# Exploring an antibody interface with dynein light chain

The target is dynein light chain: MGENKAEIKDTDMTDEMQKQAVQCALQALEQHSPECNVAANIKREFDRRYSPTWHCVVGRNFSSCVTHETNHFIFAYLGHVALLLFKSS

The starting antibody Fv, numbered sequentially along each chain, is: VH: QVQLVQSGAEVKKPGSSVKVSCKASGGTFRDYIISWVRQAPGQGLEWMGGIDLFYGTANYAQKFQGRVTITADESTSTAYMELSSLRSEDTAVYYCARSEFYPPGFDFWGQGTLVTVSS VL: DIVMTQSPDSLAVSLGERATINCKSSQSFEISGPKINFVAWYQQKPGQPPKLLIYWASDRASGVPDRFSGSGSGTDFTLTISSLQAEDVAVYYCQQTFTAPKTFGQGTKVEIK

Predicted starting complex, target first:
Amino acid sequence: MGENKAEIKDTDMTDEMQKQAVQCALQALEQHSPECNVAANIKREFDRRYSPTWHCVVGRNFSSCVTHETNHFIFAYLGHVALLLFKSS
Amino acid sequence: QVQLVQSGAEVKKPGSSVKVSCKASGGTFRDYIISWVRQAPGQGLEWMGGIDLFYGTANYAQKFQGRVTITADESTSTAYMELSSLRSEDTAVYYCARSEFYPPGFDFWGQGTLVTVSS
Amino acid sequence: DIVMTQSPDSLAVSLGERATINCKSSQSFEISGPKINFVAWYQQKPGQPPKLLIYWASDRASGVPDRFSGSGSGTDFTLTISSLQAEDVAVYYCQQTFTAPKTFGQGTKVEIK
Repeated sequence: MGENKAEIKDTDMTDEMQKQAVQCALQALEQHSPECNVAANIKREFDRRYSPTWHCVVGRNFSSCVTHETNHFIFAYLGHVALLLFKSS
Repeated sequence: QVQLVQSGAEVKKPGSSVKVSCKASGGTFRDYIISWVRQAPGQGLEWMGGIDLFYGTANYAQKFQGRVTITADESTSTAYMELSSLRSEDTAVYYCARSEFYPPGFDFWGQGTLVTVSS
Repeated sequence: DIVMTQSPDSLAVSLGERATINCKSSQSFEISGPKINFVAWYQQKPGQPPKLLIYWASDRASGVPDRFSGSGSGTDFTLTISSLQAEDVAVYYCQQTFTAPKTFGQGTKVEIK
């Protein structure tokens, strides 16, 4: 069992949207393998809830530089993996 | 609206297998997670396993690992649970239940299928 | 496996009075950052399948009367029926919804005193 730790490192989302991002990602990590299915499922759910177009990266060690809509960005660690989730367009 | 309709009651002998079907209507079948929950007479609810219909991947409670197989057929919008090597303690009502991936609650349930295992 | 333990096993409450059911998990669902609790509550009447009442410990499912409420965090969760009605006679189950196996509590039978 890995750690049940979510650590939000950077975000401009509302508190409610941050909660939805972390909950959705934790559920996806619990239910899905490989990691590409995890990111796809999170992106799919956010497109459904908050309208297209969302982008999601899940992995362990990456750099990113993205342009996103205001209030639609989160970067967090979820135990052993990092989550990048943002809306663009 | 979402509706889950299960196959009819069955009487089985010890050592045999049973396969219960769960036909879904309403919503988009691929978006469902179909779980199987059983309830022995006078007892509580016991989660057996489930299948994520988008990916076709199933998971199982360790208690049932090796005896239970959960599958689905998208063309008929039907999920299946097969339990093998039946024992008398497998006598129960077997429910299928749906959740979305998110949120995870089982918001729609089938009517239940009584499986009786007797010699 | 995460064990969900309910108390009491049965409960008798007068019509119009408050009913309180407790559920304790063997592991905490609380996570640093957002407060998230992966607990659901179900009602089951005789001869019927269970009906979802609450998800995420406190969010009421569609069509569920507002007399039903959920609360709690960490390992301790509560279902409250603020004013018991005759139709609320049932067995109530909590469930952890985080990880497989998605285990249920043993159930609490609620009756009219």

All structures here are computed, so every effect on binding is a prediction rather than a measurement.

## 1. What does VH Tyr55Gln do in CDR-H2?

The mutant is predicted to bind about as tightly as the starting design, which remains the baseline. Tyrosine touches target His32 and Asn37 and hydrogen-bonds to the Asn37 backbone. Glutamine stays against Asn37 and bonds to target Ser33 instead, apparently an even trade.

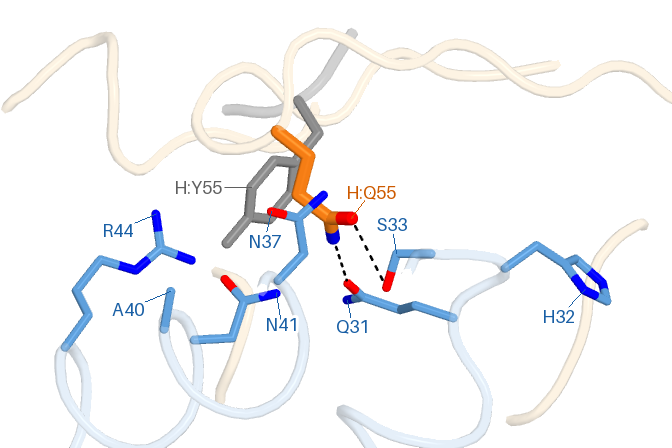
VH Tyr55Gln near target His32, Ser33 and Asn37, with the old side chain gray, the new one orange and target residues blue. Only one of the repeated predictions is pictured each time, with dashes for its possible hydrogen bonds; some don't hold up in repeat predictions, and the text doesn't count them.

## 2. How does VH Phe101Asn affect CDR-H3?

Predicted binding holds steady, so the baseline stays. Phenylalanine rests against target Cys24, Gln27, Ala28, Gln31 and Asn41, whereas the smaller asparagine only grazes the surface. The binder shifts, and a new salt bridge from VH Asp31 to target Arg44 may help offset the lost packing.

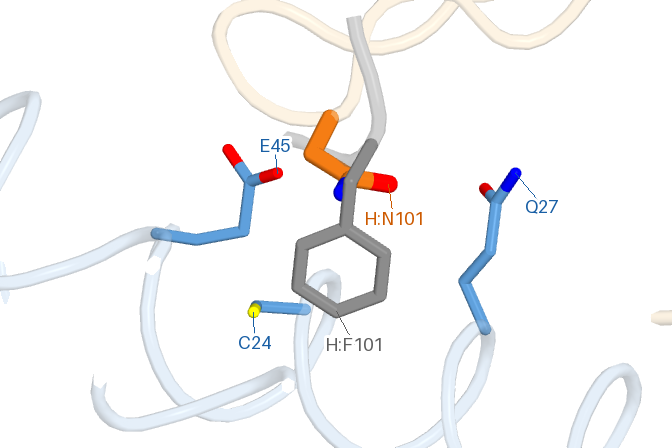
VH Phe101Asn near target Cys24, Gln27 and Glu45, with the old binder overlaid on the new pose.

## 3. What follows from VH Asp52Ser in CDR-H2?

This substitution leaves predicted binding essentially unchanged and is set aside. Aspartate's hydrogen bond to target His32 gives way to a serine contact with target Gln31. As the pose moves, VH Phe54 and Tyr55 find additional packing, which may compensate.

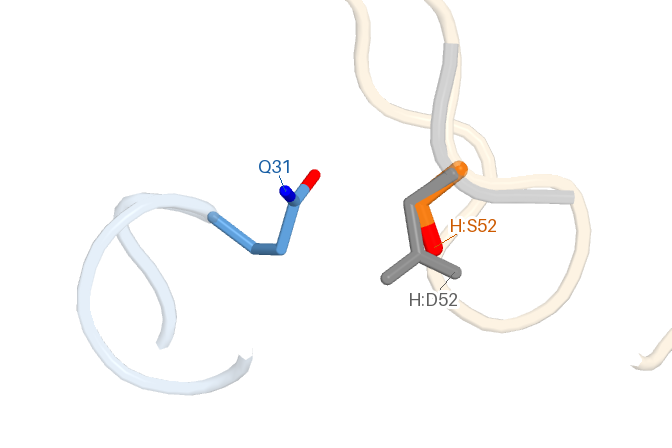
VH Asp52Ser beside target Gln31, with the old binder overlaid on the new pose.

## 4. How does VH Tyr102Arg fare in CDR-H3?

The mutant is predicted to bind much like the baseline and is not kept. Tyrosine hydrogen-bonds to target Gln20 and Gln23 and touches Cys24, Glu45 and Arg49. Arginine retains only contact with Gln20 and Arg49, placing two positive charges together. In the shifted pose, salt bridges from VH Asp31 to target Arg44 and Arg48 may balance that cost.

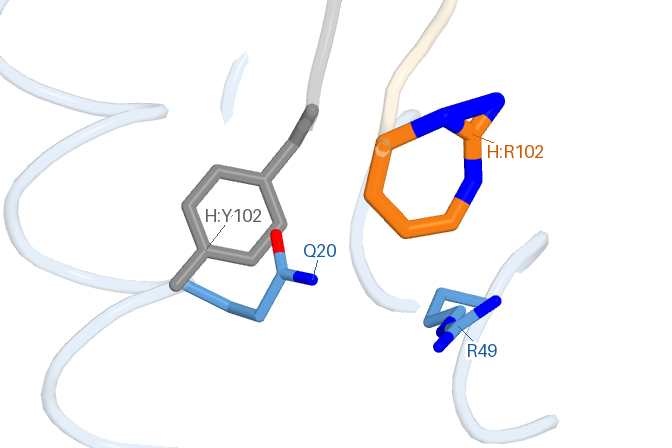
VH Tyr102Arg near target Gln20 and Arg49, with the old binder overlaid on the new pose.

## 5. And what about VH Tyr102Ser?

Serine is predicted to boost binding, and this mutant becomes the baseline. Though much smaller than tyrosine, it still hydrogen-bonds to target Gln20 and touches Gln23 and Cys24, while its backbone bonds to Arg49. Nearby, VH Glu100 gains a salt bridge with target Arg49. Removing the ring may let the loop settle better against the target's helices, even though some VL packing is lost.

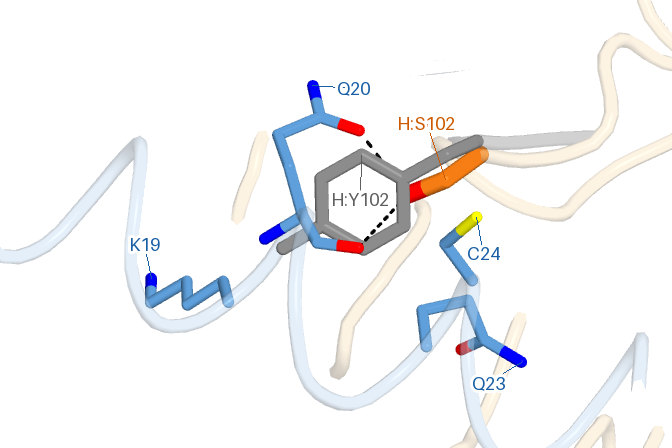
VH Tyr102Ser near target Gln20, Gln23 and Cys24, with the old binder overlaid on the new pose.

## 6. Does VH Asp31Glu matter in CDR-H1?

The prediction shows little difference, and aspartate stays. The longer glutamate exchanges a salt bridge with target Arg44 for one with Arg48. Either acid seems able to find a partner on this positive patch.

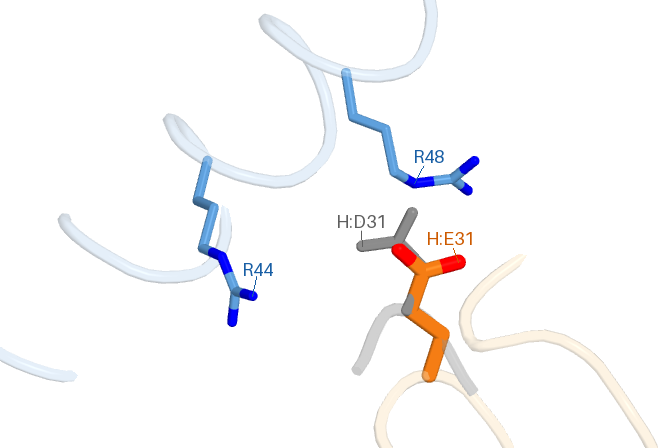
VH Asp31Glu beside target Arg44 and Arg48.

## 7. What does VH Phe101His bring to CDR-H3?

The mutant is predicted to bind more tightly, so His101 joins Ser102 in the baseline. Phenylalanine offers only packing, against target Cys24, Gln27, Ala28, Asn41 and Glu45. Histidine keeps a flat ring against Gln27 and Glu45 and adds hydrogen bonds to Asn41 and Glu45. Its ring nitrogens probably suit these polar neighbors better.

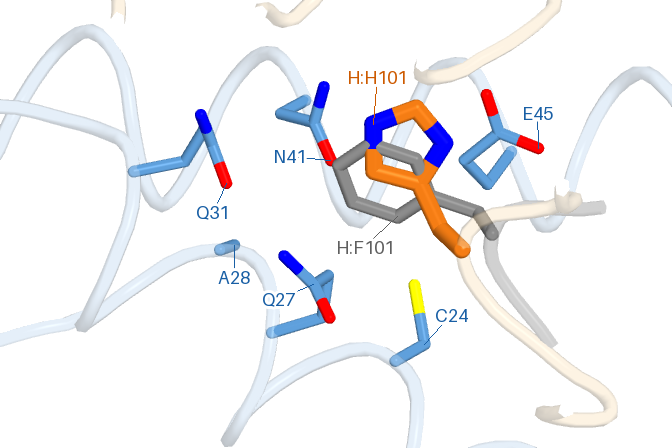
VH Phe101His among target Cys24, Gln27, Asn41 and Glu45.

## 8. How does VL Ser32Thr affect CDR-L1?

Predicted binding is about the same, and serine is retained. Serine only skims the target strand from Ala6 to Ile8. Threonine touches Glu7 and forms backbone-to-backbone hydrogen bonds with Ala6 and Ile8. The contacts do not explain why this closer pairing brings no gain.

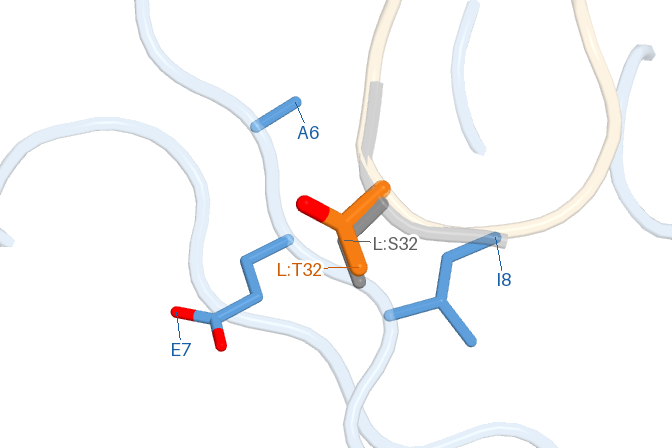
VL Ser32Thr alongside target Ala6, Glu7 and Ile8.

## 9. What happens with VH Ile33Pro in CDR-H1?

Proline is predicted to diminish binding sharply and is rejected. Isoleucine leans on target Gln27, but proline makes no lasting contact. VH Asn59 also loses its hydrogen bond to target Gln31, and VH His101 its packing against target Glu45. Proline's constrained backbone and missing amide hydrogen may disturb the surrounding loops.

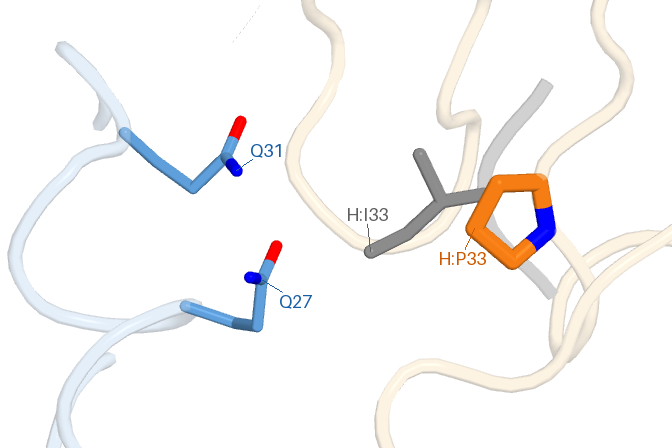
VH Ile33Pro near target Gln27 and Gln31.

## 10. Does VL Glu30Asn make a difference in CDR-L1?

The mutant is predicted to match the baseline and is not adopted. Glutamate has no consistent target partner, and asparagine merely brushes target Asn4 and Lys5. At the fringe of the interface, removing this charge seems to matter little.

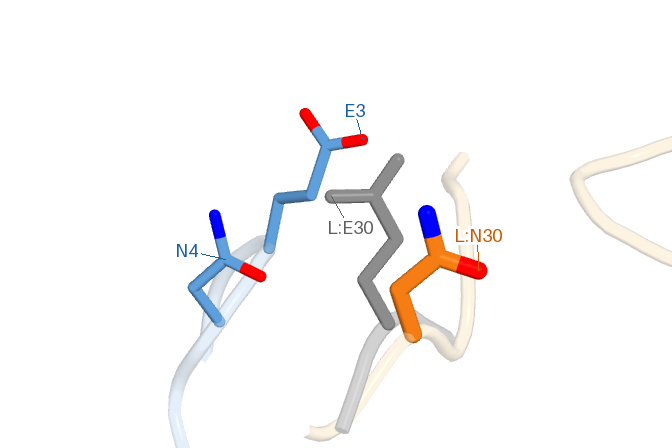
VL Glu30Asn near target Glu3 and Asn4.

## 11. How does VH His101Ile compare in CDR-H3?

This mutant is predicted to bind more weakly, so histidine stays. Isoleucine fits against target Cys24, Gln27 and Glu45, but its hydrocarbon side chain cannot reproduce the hydrogen bonds to Asn41 and Glu45. Together with the phenylalanine comparison, this suggests that polar bonding adds something packing alone cannot.

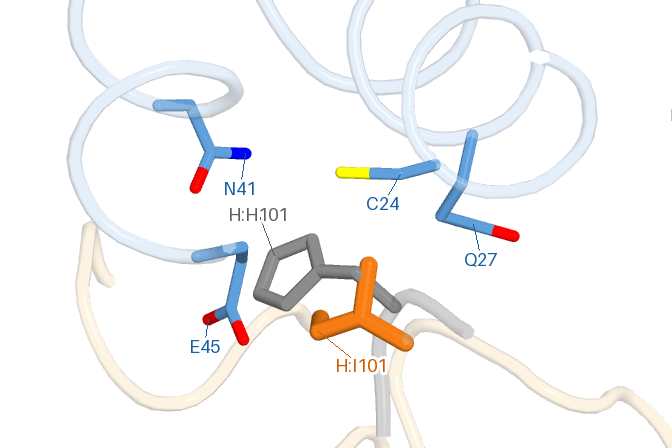
VH His101Ile among target Cys24, Gln27, Asn41 and Glu45.

## 12. What is the effect of VL Lys102Ile in CDR-L3?

The substitution is predicted to diminish binding greatly, and lysine stays. Lysine forms a salt bridge with target Glu30 and a hydrogen bond with Gln27, while the shorter, uncharged isoleucine holds on to neither. VH Tyr55 and Asn59 lose contacts too, so the lysine may help anchor the wider interface.

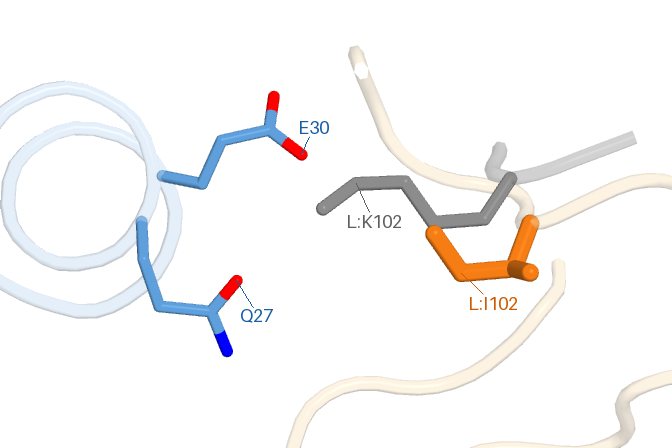
VL Lys102Ile near target Gln27 and Glu30.

## 13. Where does VH Ser102Asp lead in CDR-H3?

The mutant is predicted to bind far more weakly and is dropped. Serine bonds to target Gln20 and, through its backbone, to Arg49. With aspartate, no reliable binding arrangement emerges, so its contacts are unknown. One possibility is that a carboxylate fits poorly so close to the target helix, despite the nearby arginine.

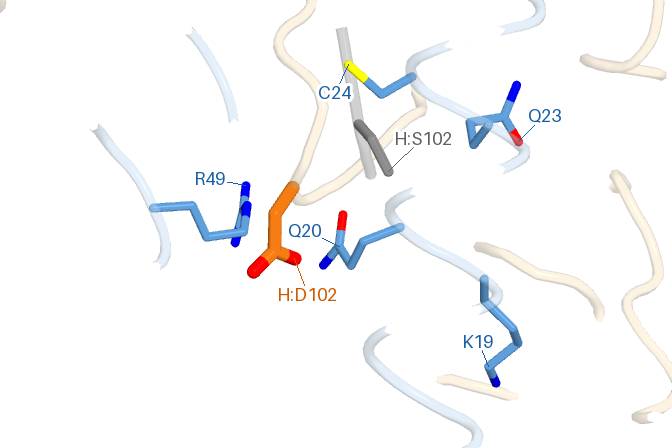
VH Ser102Asp near target Gln20, Gln23, Cys24 and Arg49, with the mutant overlaid on the earlier design's pose.

## 14. What do VL Ile31Leu and VL Phe98Thr do together?

The pair is predicted to diminish binding substantially, and neither is kept. In CDR-L1, leucine preserves isoleucine's contact with target Ala6 and adds Val22. In CDR-L3, threonine hardly reaches target Leu26, where phenylalanine had nestled. Losing that hydrophobic contact is a plausible cause, but the two substitutions are not tested separately.

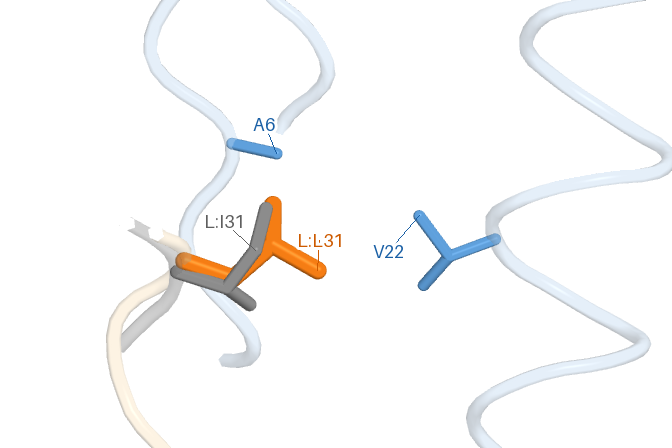
VL Ile31Leu beside target Ala6 and Val22.

## 15. How do VL Pro34Ile and VL Ala100Ser fare as a pair?

This double mutant is predicted to bind more tightly and becomes the baseline. In CDR-L1, isoleucine keeps proline's contacts with target Ile8 and Gln18 and extends to Lys19. In CDR-L3, serine retains alanine's backbone hydrogen bond to target Glu30 and adds another through its hydroxyl. The extra packing, the extra bond or both could account for the gain.

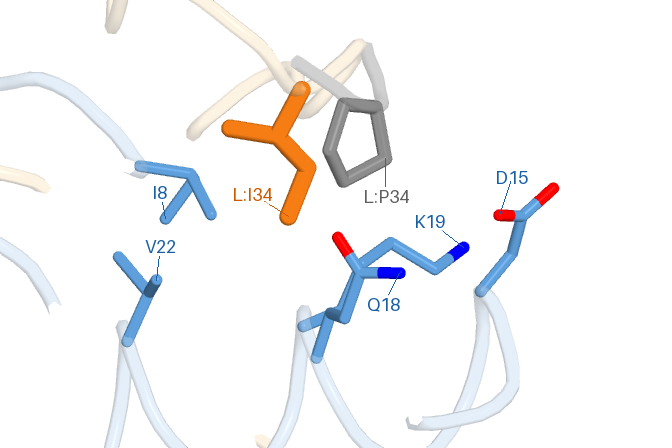
VL Pro34Ile near target Ile8, Gln18 and Lys19.

## 16. What comes of VH Pro103Asn with VL Asp59Glu?

Predicted binding is little changed, so the baseline stands. In CDR-H3, asparagine hydrogen-bonds to target Gln20, which proline scarcely reaches. In CDR-L2, glutamate avoids aspartate's close approach to the similarly charged target Glu16. However, VH His101 and Ser102 lose their respective bonds to target Glu45 and Gln20, perhaps canceling any benefit.

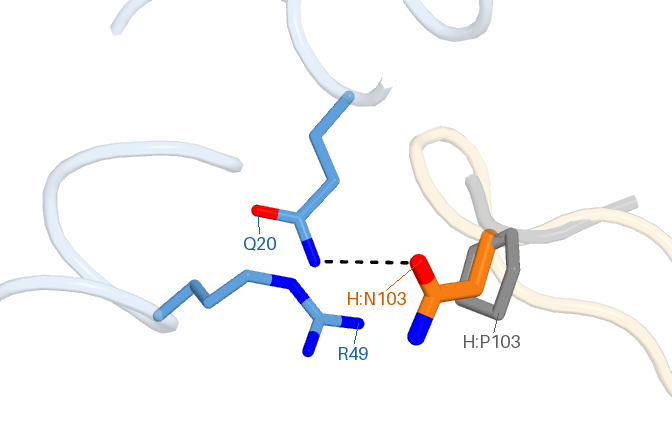
VH Pro103Asn near target Gln20 and Arg49.

## 17. What results from VH His101Leu with VL Ser32Trp?

The mutant is predicted to bind much more weakly, and both substitutions are discarded. In CDR-H3, leucine loses histidine's contact with target Gln27 and can bond to Glu45 only through its backbone. In CDR-L1, serine's backbone pairs with target Ala6 and Ile8 in this baseline, but bulky tryptophan abandons that pairing for target Asn4, Leu29 and Val81. The pose shifts, and either substitution could be responsible.

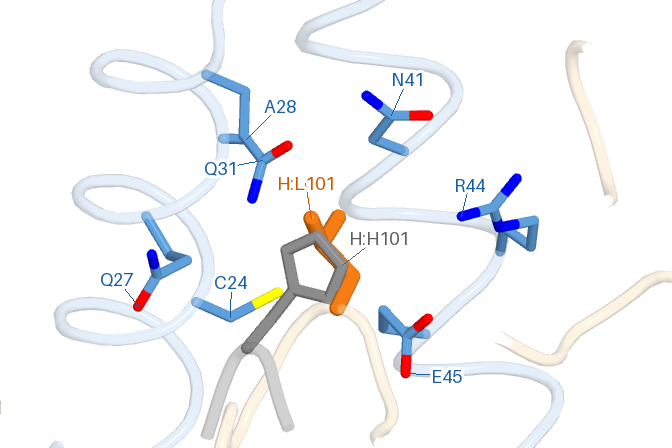
VH His101Leu near target Gln27, Asn41 and Glu45.

## What does this target want from a binder?

The best design combines VH Phe101His, VH Tyr102Ser, VL Pro34Ile and VL Ala100Ser. It is predicted to bind far more tightly than the starting Fv, with a confidently modeled interface.

Its sequence is: VH: QVQLVQSGAEVKKPGSSVKVSCKASGGTFRDYIISWVRQAPGQGLEWMGGIDLFYGTANYAQKFQGRVTITADESTSTAYMELSSLRSEDTAVYYCARSEHSPPGFDFWGQGTLVTVSS VL: DIVMTQSPDSLAVSLGERATINCKSSQSFEISGIKINFVAWYQQKPGQPPKLLIYWASDRASGVPDRFSGSGSGTDFTLTISSLQAEDVAVYYCQQTFTSPKTFGQGTKVEIK

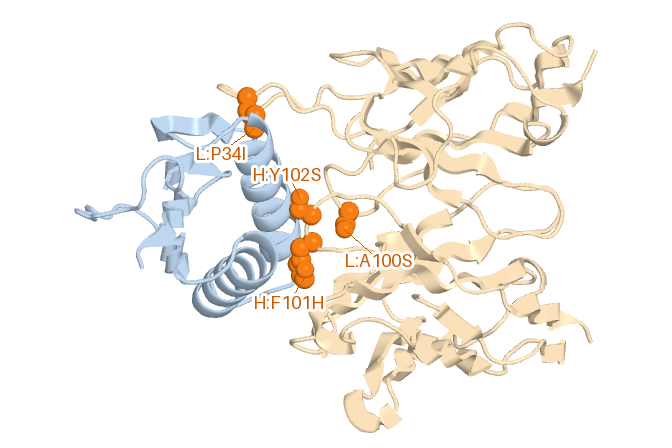
The final complex, with the target pale blue, the binder pale orange and side chains that differ from the start shown as orange spheres.

In CDR-H3, the predictions favor a polar ring at VH 101, where histidine bonds to target Glu45, and a small neutral side chain at VH 102, where serine bonds to target Gln20. Around them, acidic VH Asp31 and Glu100 complement target Arg44, Arg48 and Arg49, while VH Ile33 rests against target Gln27.

In VL, they favor a positive charge at position 102 to pair with target Glu30, which also accepts hydrogen bonds from VL Thr99 and Ser100. Hydrophobic VL Ile34 covers target Ile8, though its benefit is seen only together with VL Ser100. VL Phe98 against target Leu26 looks worth keeping, as does a small residue at VL 32 beside the target strand, but the evidence for both comes from double mutants.

The predictions argue against proline at VH 33, aspartate at VH 102, and isoleucine in place of either VH His101 or VL Lys102.